The target is a bacterial nucleotidyl transferase of the AbiEii/AbiGii toxin family.

Target sequence: MKDFYDLLALSRLFEFDGKLLTQAIRATFERRNTPLPRETPLGLSAAFAEDNEKARQWSAFVGREPLLLRPSNFSAAIIGIAEFVLPPLHACAFDEGFERRWTAGGPWT

Starting minibinder sequence: DDDDDDEEEEILVGLIIAAMAAVLEQSKSNPKQAALFYKFLKEVKKESYKKDRKIIKKKAKKLYKKYKKEGLL

Folding the sequences together gives this model.
Amino acid sequence: MKDFYDLLALSRLFEFDGKLLTQAIRATFERRNTPLPRETPLGLSAAFAEDNEKARQWSAFVGREPLLLRPSNFSAAIIGIAEFVLPPLHACAFDEGFERRWTAGGPWT
Amino acid sequence: DDDDDDEEEEILVGLIIAAMAAVLEQSKSNPKQAALFYKFLKEVKKESYKKDRKIIKKKAKKLYKKYKKEGLL
Repeated sequence: MKDFYDLLALSRLFEFDGKLLTQAIRATFERRNTPLPRETPLGLSAAFAEDNEKARQWSAFVGREPLLLRPSNFSAAIIGIAEFVLPPLHACAFDEGFERRWTAGGPWT
Repeated sequence: DDDDDDEEEEILVGLIIAAMAAVLEQSKSNPKQAALFYKFLKEVKKESYKKDRKIIKKKAKKLYKKYKKEGLL
């Protein structure tokens, strides 16, 4: 649950230049030998967002941790993370340009 | 037992590291963002990306101290 929170917090707190973010994704995944996914990762899917057991784990995590942000419910958190990461991730996986900008909290414009 | 999460976790960890690197680069031209990012990095708990976070935090601290010395914060 910590990894989902970190992504959500980054998306809420900061703006992003899409060109810089895609450059960083390519460099990071190559350095770590992580294949770029061409399909939506399961943990960012709609089915995962509706998982009641994961929603309970998220609630417990949020309730225990002194967090910089007050996160949304689990479904909204997964949707927000997917909106943030899937467009630039797709551009990287298919070797496309991505010059949109993320306002803090979104969306890509 | 349920180890198919390892691929998903590596994707998430890579995205976190990449986003932090992007914010660091953008902070070179945005002092208020540099200060907020340094605060974020101090509060991010250790995970499998601890090594990458430590390198990024050191650079973010240097930027923050530079801007504070220059009176931009």

All structures and outcomes here are computed predictions, not experimental measurements.

## Mutant 1

What is the expected effect of the binder change F40L on binding?

Prediction: Essentially none. In binder helix 2, F40 rests against target A9, L10, F14 and L68. Leucine trades the A9 contact for target L13 and keeps the rest, so this hydrophobic patch seems not to need a ring. The starting design remains the parent sequence, on which the next mutant is built.

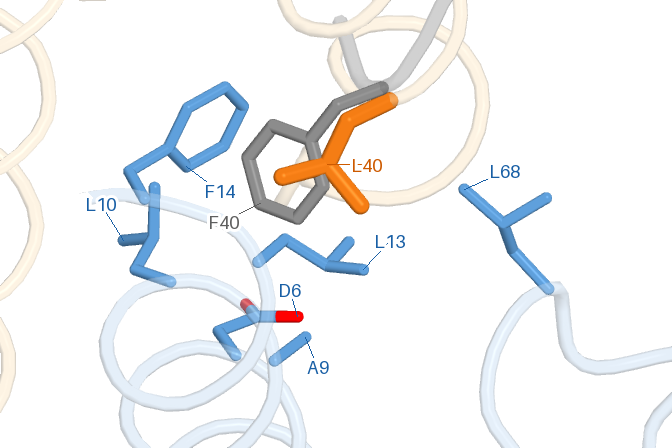
F40L near target L10, L13, F14 and L68, with the old side chain gray, the new one orange and target residues blue. Only one of the repeated predictions is pictured each time, with dashes for its possible hydrogen bonds; only those that persist from model to model count as bonds in the text.

## Mutant 2

Does predicted binding survive A18M, Q26M, L36P and F37I intact?

Prediction: No, it weakens greatly. In the parent sequence, A18 fits against target A24 and I25, Q26 hydrogen-bonds to the backbone of target E15 and D17, and L36 and F37 cover target F14. The mutant cannot be placed reliably, so its contacts are unknown. Crowding at position 18, lost hydrogen bonds or proline disrupting helix 2 could each contribute. None of the changes is kept.

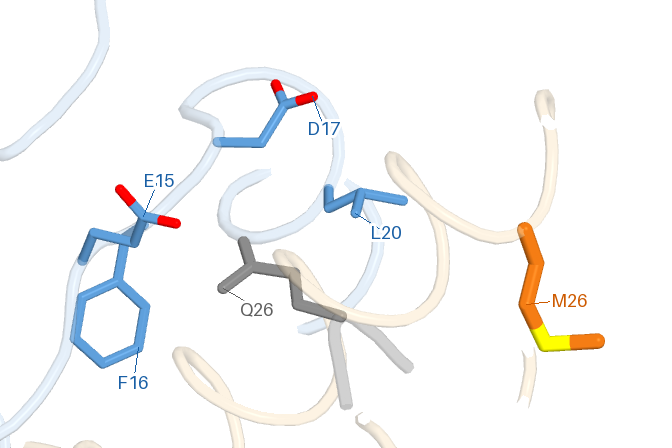
Q26M near target E15, F16, D17 and L20, with the mutant laid onto the earlier design's pose.

## Mutant 3

In which direction does E47S push modelled binding?

Prediction: Upward. This binder loop residue only grazes target K2, whether glutamate or serine, so the contacts do not explain the gain. E47S joins the parent sequence.

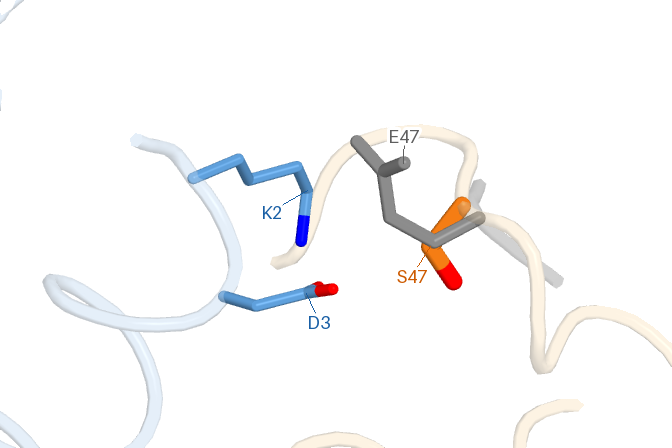
E47S beside target K2 and D3.

## Mutant 4

True or false: D4Y with E8V strengthens predicted binding.

Prediction: True, it improves. In binder helix 1, D4 has no stable contact, whereas Y4 hydrogen-bonds to target D3 and lies against target F4 and F48. Binder V8 gives up glutamate's contact with target P41 and its hydrogen bonds to the backbone of target L42 and G43, but touches both of the latter. Binder D3 also gains a backbone hydrogen bond with target K54.

Replacing two acids with more hydrophobic residues plausibly suits this largely nonpolar patch, though neither change can be credited alone. Both enter the parent sequence.

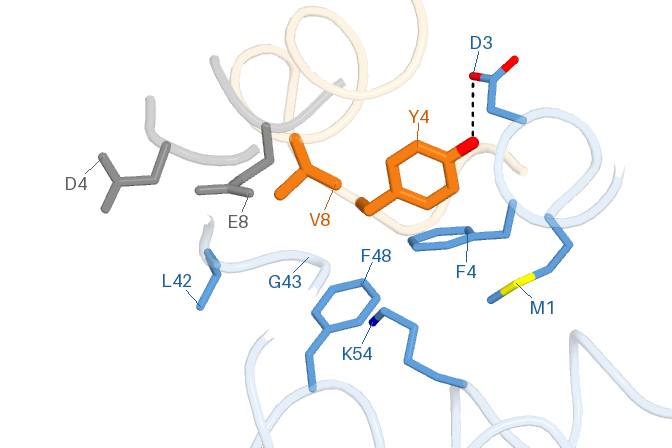
D4Y and E8V near target D3, F4, L42, G43 and F48.

## Mutant 5

How are Y4D and G14L together expected to affect binding?

Prediction: They should diminish it. Binder D4 touches target L42 but loses the tyrosine's contacts. In helix 1, G14 only brushes target T28 and F29; leucine presses against both and reaches target R32 and T34, while binder E10 loses its salt bridge to R32. Either the missing ring or the added bulk could be responsible. The parent sequence stands.

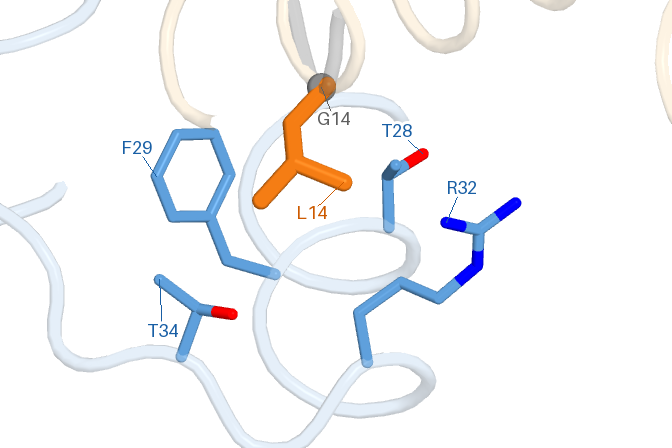
G14L among target T28, F29, R32 and T34.

## Mutant 6

Does modelled binding hold up under Y4D, G14A, A19L and L36E?

Prediction: No, it weakens. Binder A14 meets target F29, and L19 extends beyond target F16 to L10, L21 and F84. However, the tyrosine contacts vanish, binder E36 scarcely reaches target F14, and binder L15 loses target L7 and I25. The new packing may come at the expense of existing hydrophobic contacts. All four changes are dropped.

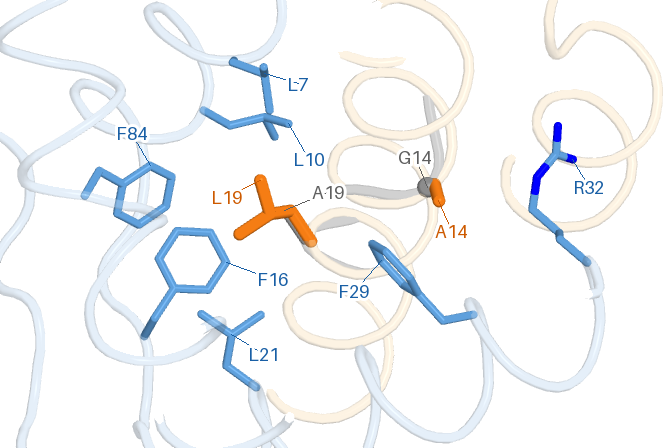
A19L and G14A near target L10, F16, L21, F29 and F84.

## Mutant 7

Which way does V23T move predicted binding?

Prediction: Nowhere; it stays about level. In helix 1, V23 touches target F14 and F16, while threonine keeps only F14. Its similar branched shape may explain why the hydroxyl is tolerated. The parent sequence is unchanged.

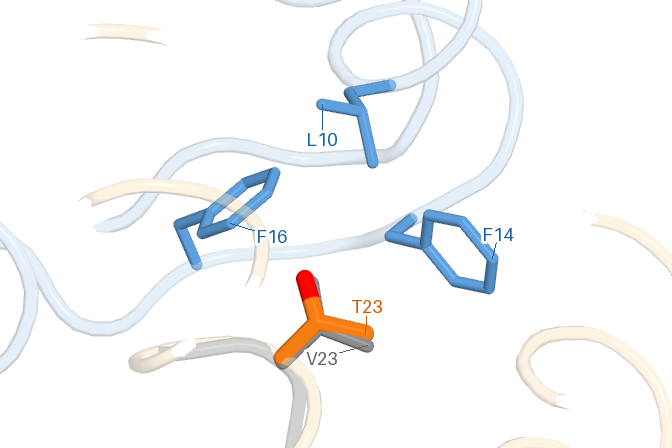
V23T beside target L10, F14 and F16.

## Mutant 8

True or false: F40L strengthens predicted binding in the current parent sequence.

Prediction: False; it is essentially unchanged. Here binder F40 contacts target L10, L13 and F14, and leucine exchanges F14 for target L68. Again, one hydrophobic side chain seems able to replace another. F40 stays.

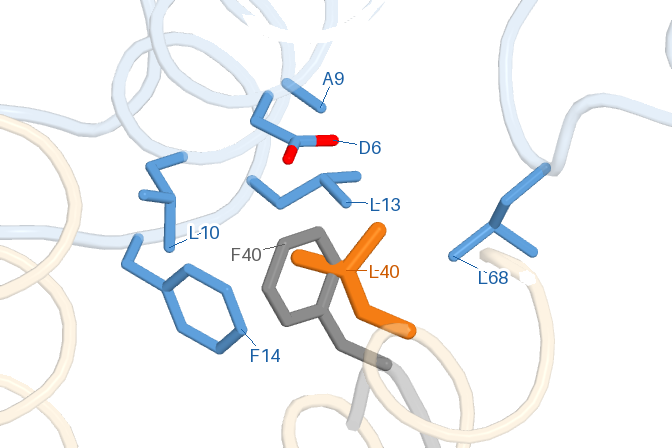
F40L against target L10, L13, F14 and L68.

## Mutant 9

What effect is E43M expected to have on binding?

Prediction: Little or none. In helix 2, E43 skims target L68, and methionine only skims target P66 and L68, probably burying too little surface to matter. The parent sequence stays as it is.

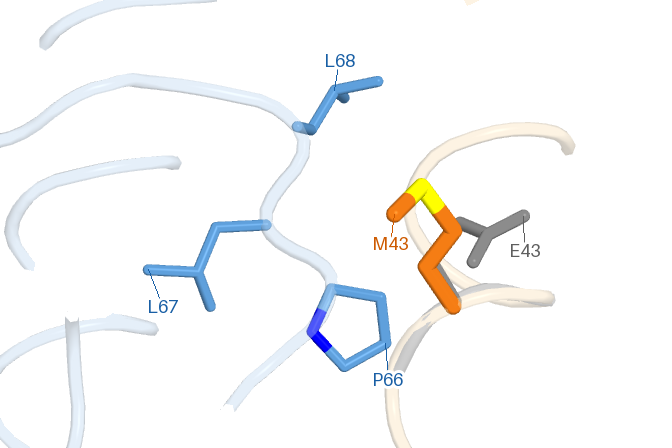
E43M near target P66, L67 and L68.

## Mutant 10

Does computed binding survive E25R and F40I?

Prediction: Yes, about intact. In helix 1, R25 keeps glutamate's contact with target L20 and adds a hydrogen bond to target Q23. Binder I40 holds target L13 and F14 but loses L10. The changes may be individually neutral or may cancel, and neither is kept.

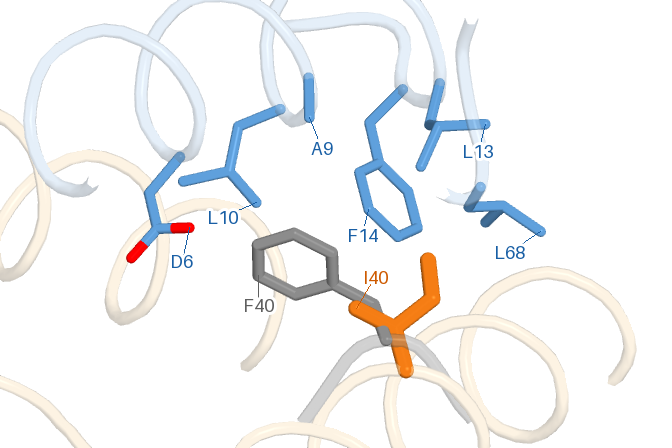
F40I beside target L10, L13 and F14.

## Mutant 11

In which direction do A22I and D52W push predicted binding?

Prediction: Neither way to speak of. In helix 1, I22 adds target L20 and A24 to alanine's partners, F16 and L21, while binder E25 and Q26 lose their hold on L20. In helix 3, W52 forfeits salt bridges to target R31 and R32 and finds no lasting partner. Those bridges may be dispensable, or the added packing may offset them. The parent sequence stands.

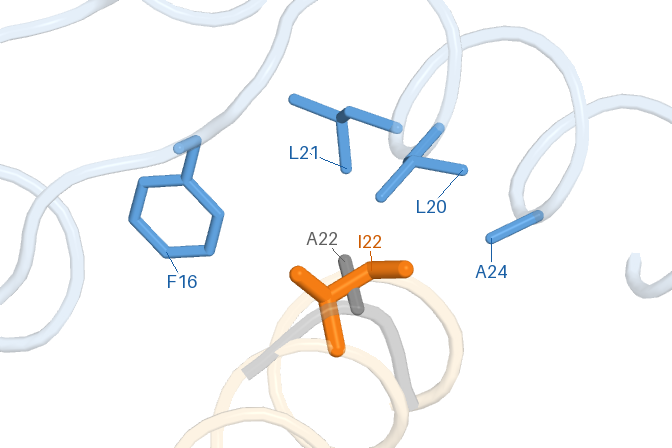
A22I among target F16, L20, L21 and A24.

## Mutant 12

True or false: Y4D, G14S, S47T and D52E together strengthen modelled binding.

Prediction: False; it gets weaker. Binder S14 gains hydrogen bonds to target R32 and T34, and T47 stays peripheral. But binder E52 does not retain aspartate's salt bridges, and D4 again trades the tyrosine's contacts for target L42. Y4D is a recurring suspect, though it is not isolated. Nothing is carried forward.

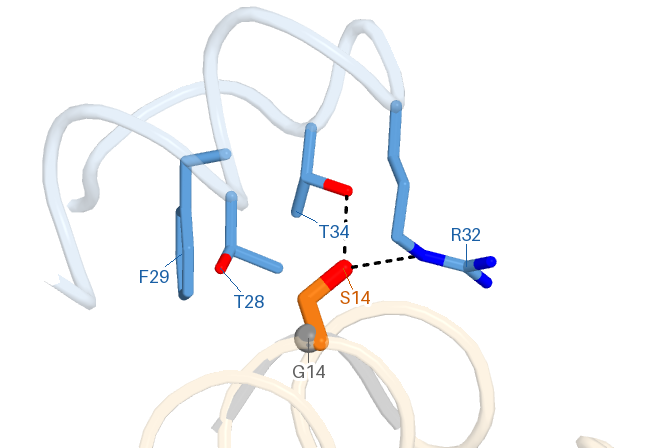
G14S near target T28, F29, R32 and T34.

## Mutant 13

What is the expected effect of Y4E with Y49M on binding?

Prediction: A large decrease. Binder E4 makes no stable contact, leaving target D3, F4 and F48. In the binder loop, M49 loses tyrosine's hydrogen bond to target D6 and only grazes target R32. Removing two separate anchors at once may explain the size of the drop. The parent sequence keeps both tyrosines.

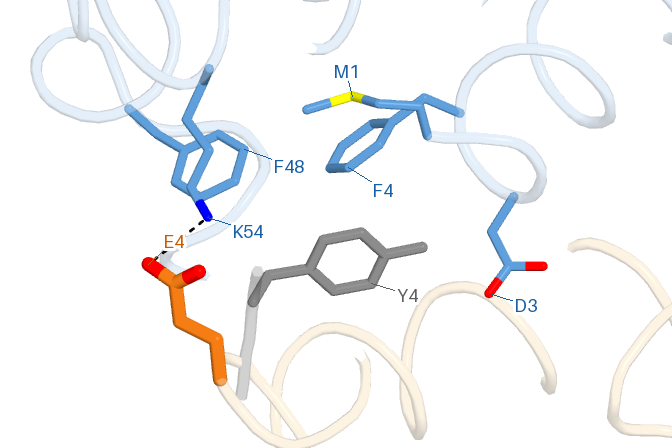
Y4E near target D3, F4, F48 and K54.

## Mutant 14

Does predicted binding come through A22V intact?

Prediction: Yes, at about the same level. Valine keeps target F16 and L21 and adds L20, but binder E25 and Q26 lose contact with that same leucine. Packing seems redistributed more than increased, and the parent sequence is unchanged.

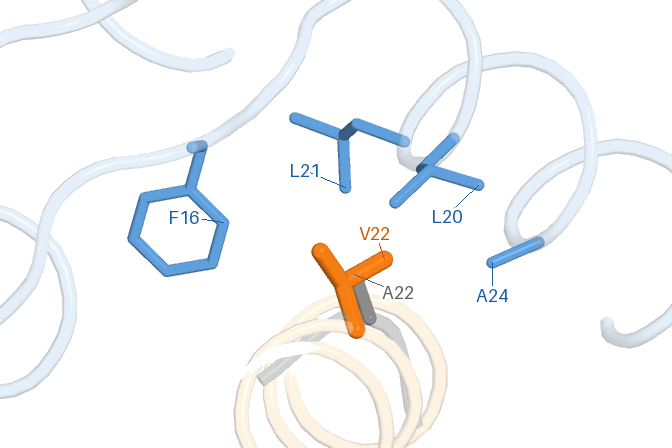
A22V beside target F16, L20, L21 and A24.

## Mutant 15

Which way do A22V, V23T, E43M and K46S push computed binding?

Prediction: Upward. Binder V22 adds target L20, T23 loses target F16, and M43 now settles against target L67 and L68. In the binder loop, K46 only brushes target K2, whereas S46 hydrogen-bonds to target D3.

The first three changes are each about neutral alone. The gain may therefore come from K46S, which swaps a nearby like charge for a hydrogen bond, or from the combination. All four enter the parent sequence.

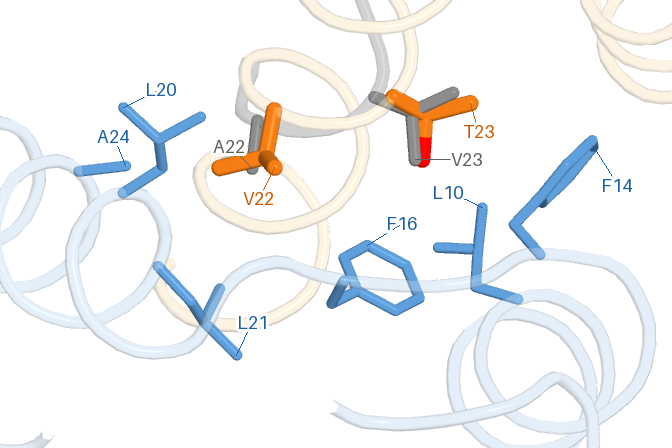
A22V and V23T near target F14, F16, L20 and L21.

## Mutant 16

True or false: Y4D with V22A strengthens predicted binding.

Prediction: False; it weakens. Binder A22 loses target L20, which binder E25 picks up, and D4 touches target L42. Y4 has no stable contact in this parent sequence, so lost ring packing does not readily explain the result. The smaller residue at 22 or another acid in the already acidic N-terminus might. Neither change is kept.

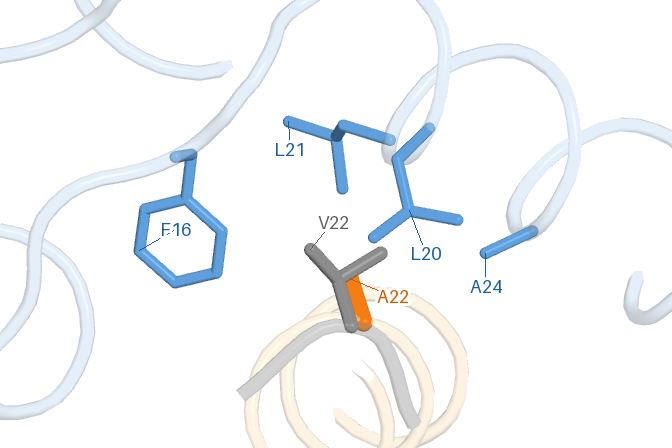
V22A among target F16, L20, L21 and A24.

## Mutant 17

How are D1A, E9R, I11K and Q33Y expected to affect binding?

Prediction: Hardly at all. Binder position 1 has no lasting contact either way. R9 removes a like-charge pairing with target D3 but scarcely touches it. Binder K11 keeps target P37 and loses P41, while Y33 adds target E15 alongside F14. Small gains and losses may balance, and the parent sequence stands.

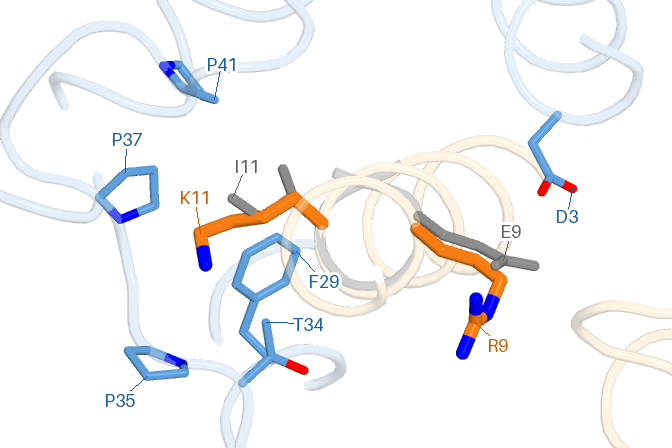
I11K and E9R near target D3, P37 and P41.

## What the predictions favor

The best design is mutant 15, predicted to bind far better than the start. It carries D4Y, E8V, A22V, V23T, E43M, K46S and E47S.

Final sequence: DDDYDDEVEEILVGLIIAAMAVTLEQSKSNPKQAALFYKFLKMVKSSSYKKDRKIIKKKAKKLYKKYKKEGLL

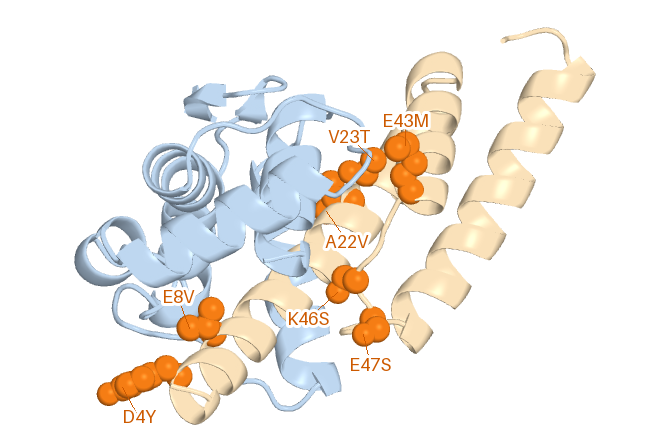
The final complex, with the target pale blue, the binder pale orange and side chains that differ from the start as orange spheres.

The modelled interface rests on a hydrophobic face of binder helix 1. L12, L15 and I16 cover target F4, L7, I25 and F29, while the compact A18, A19 and V22 meet the region around target F16, L21 and A24. Binder Q26 adds hydrogen bonds to the target backbone. In helix 2, L36, F37, F40 and M43 cover target L10, L13, F14 and L68. Most of these roles are inferred from contacts, but single changes show that position 40 accepts leucine and position 23 threonine.

The predicted gains come mainly with changes around this core. They favor tyrosine at binder position 4 together with valine at 8, and serine at 47. Serine at 46, facing target D3, is favored in company with V22, T23 and M43. Y49, which hydrogen-bonds to target D6, appears worth retaining.

The predictions argue against an acid at binder position 4, since every mutant introducing one fares worse, although always alongside other changes. Larger residues at 14 appear only with Y4D, so their own effect is unresolved. Also avoid the combination A18M, Q26M, L36P and F37I, which alters both contact helices and leaves no dependable predicted complex.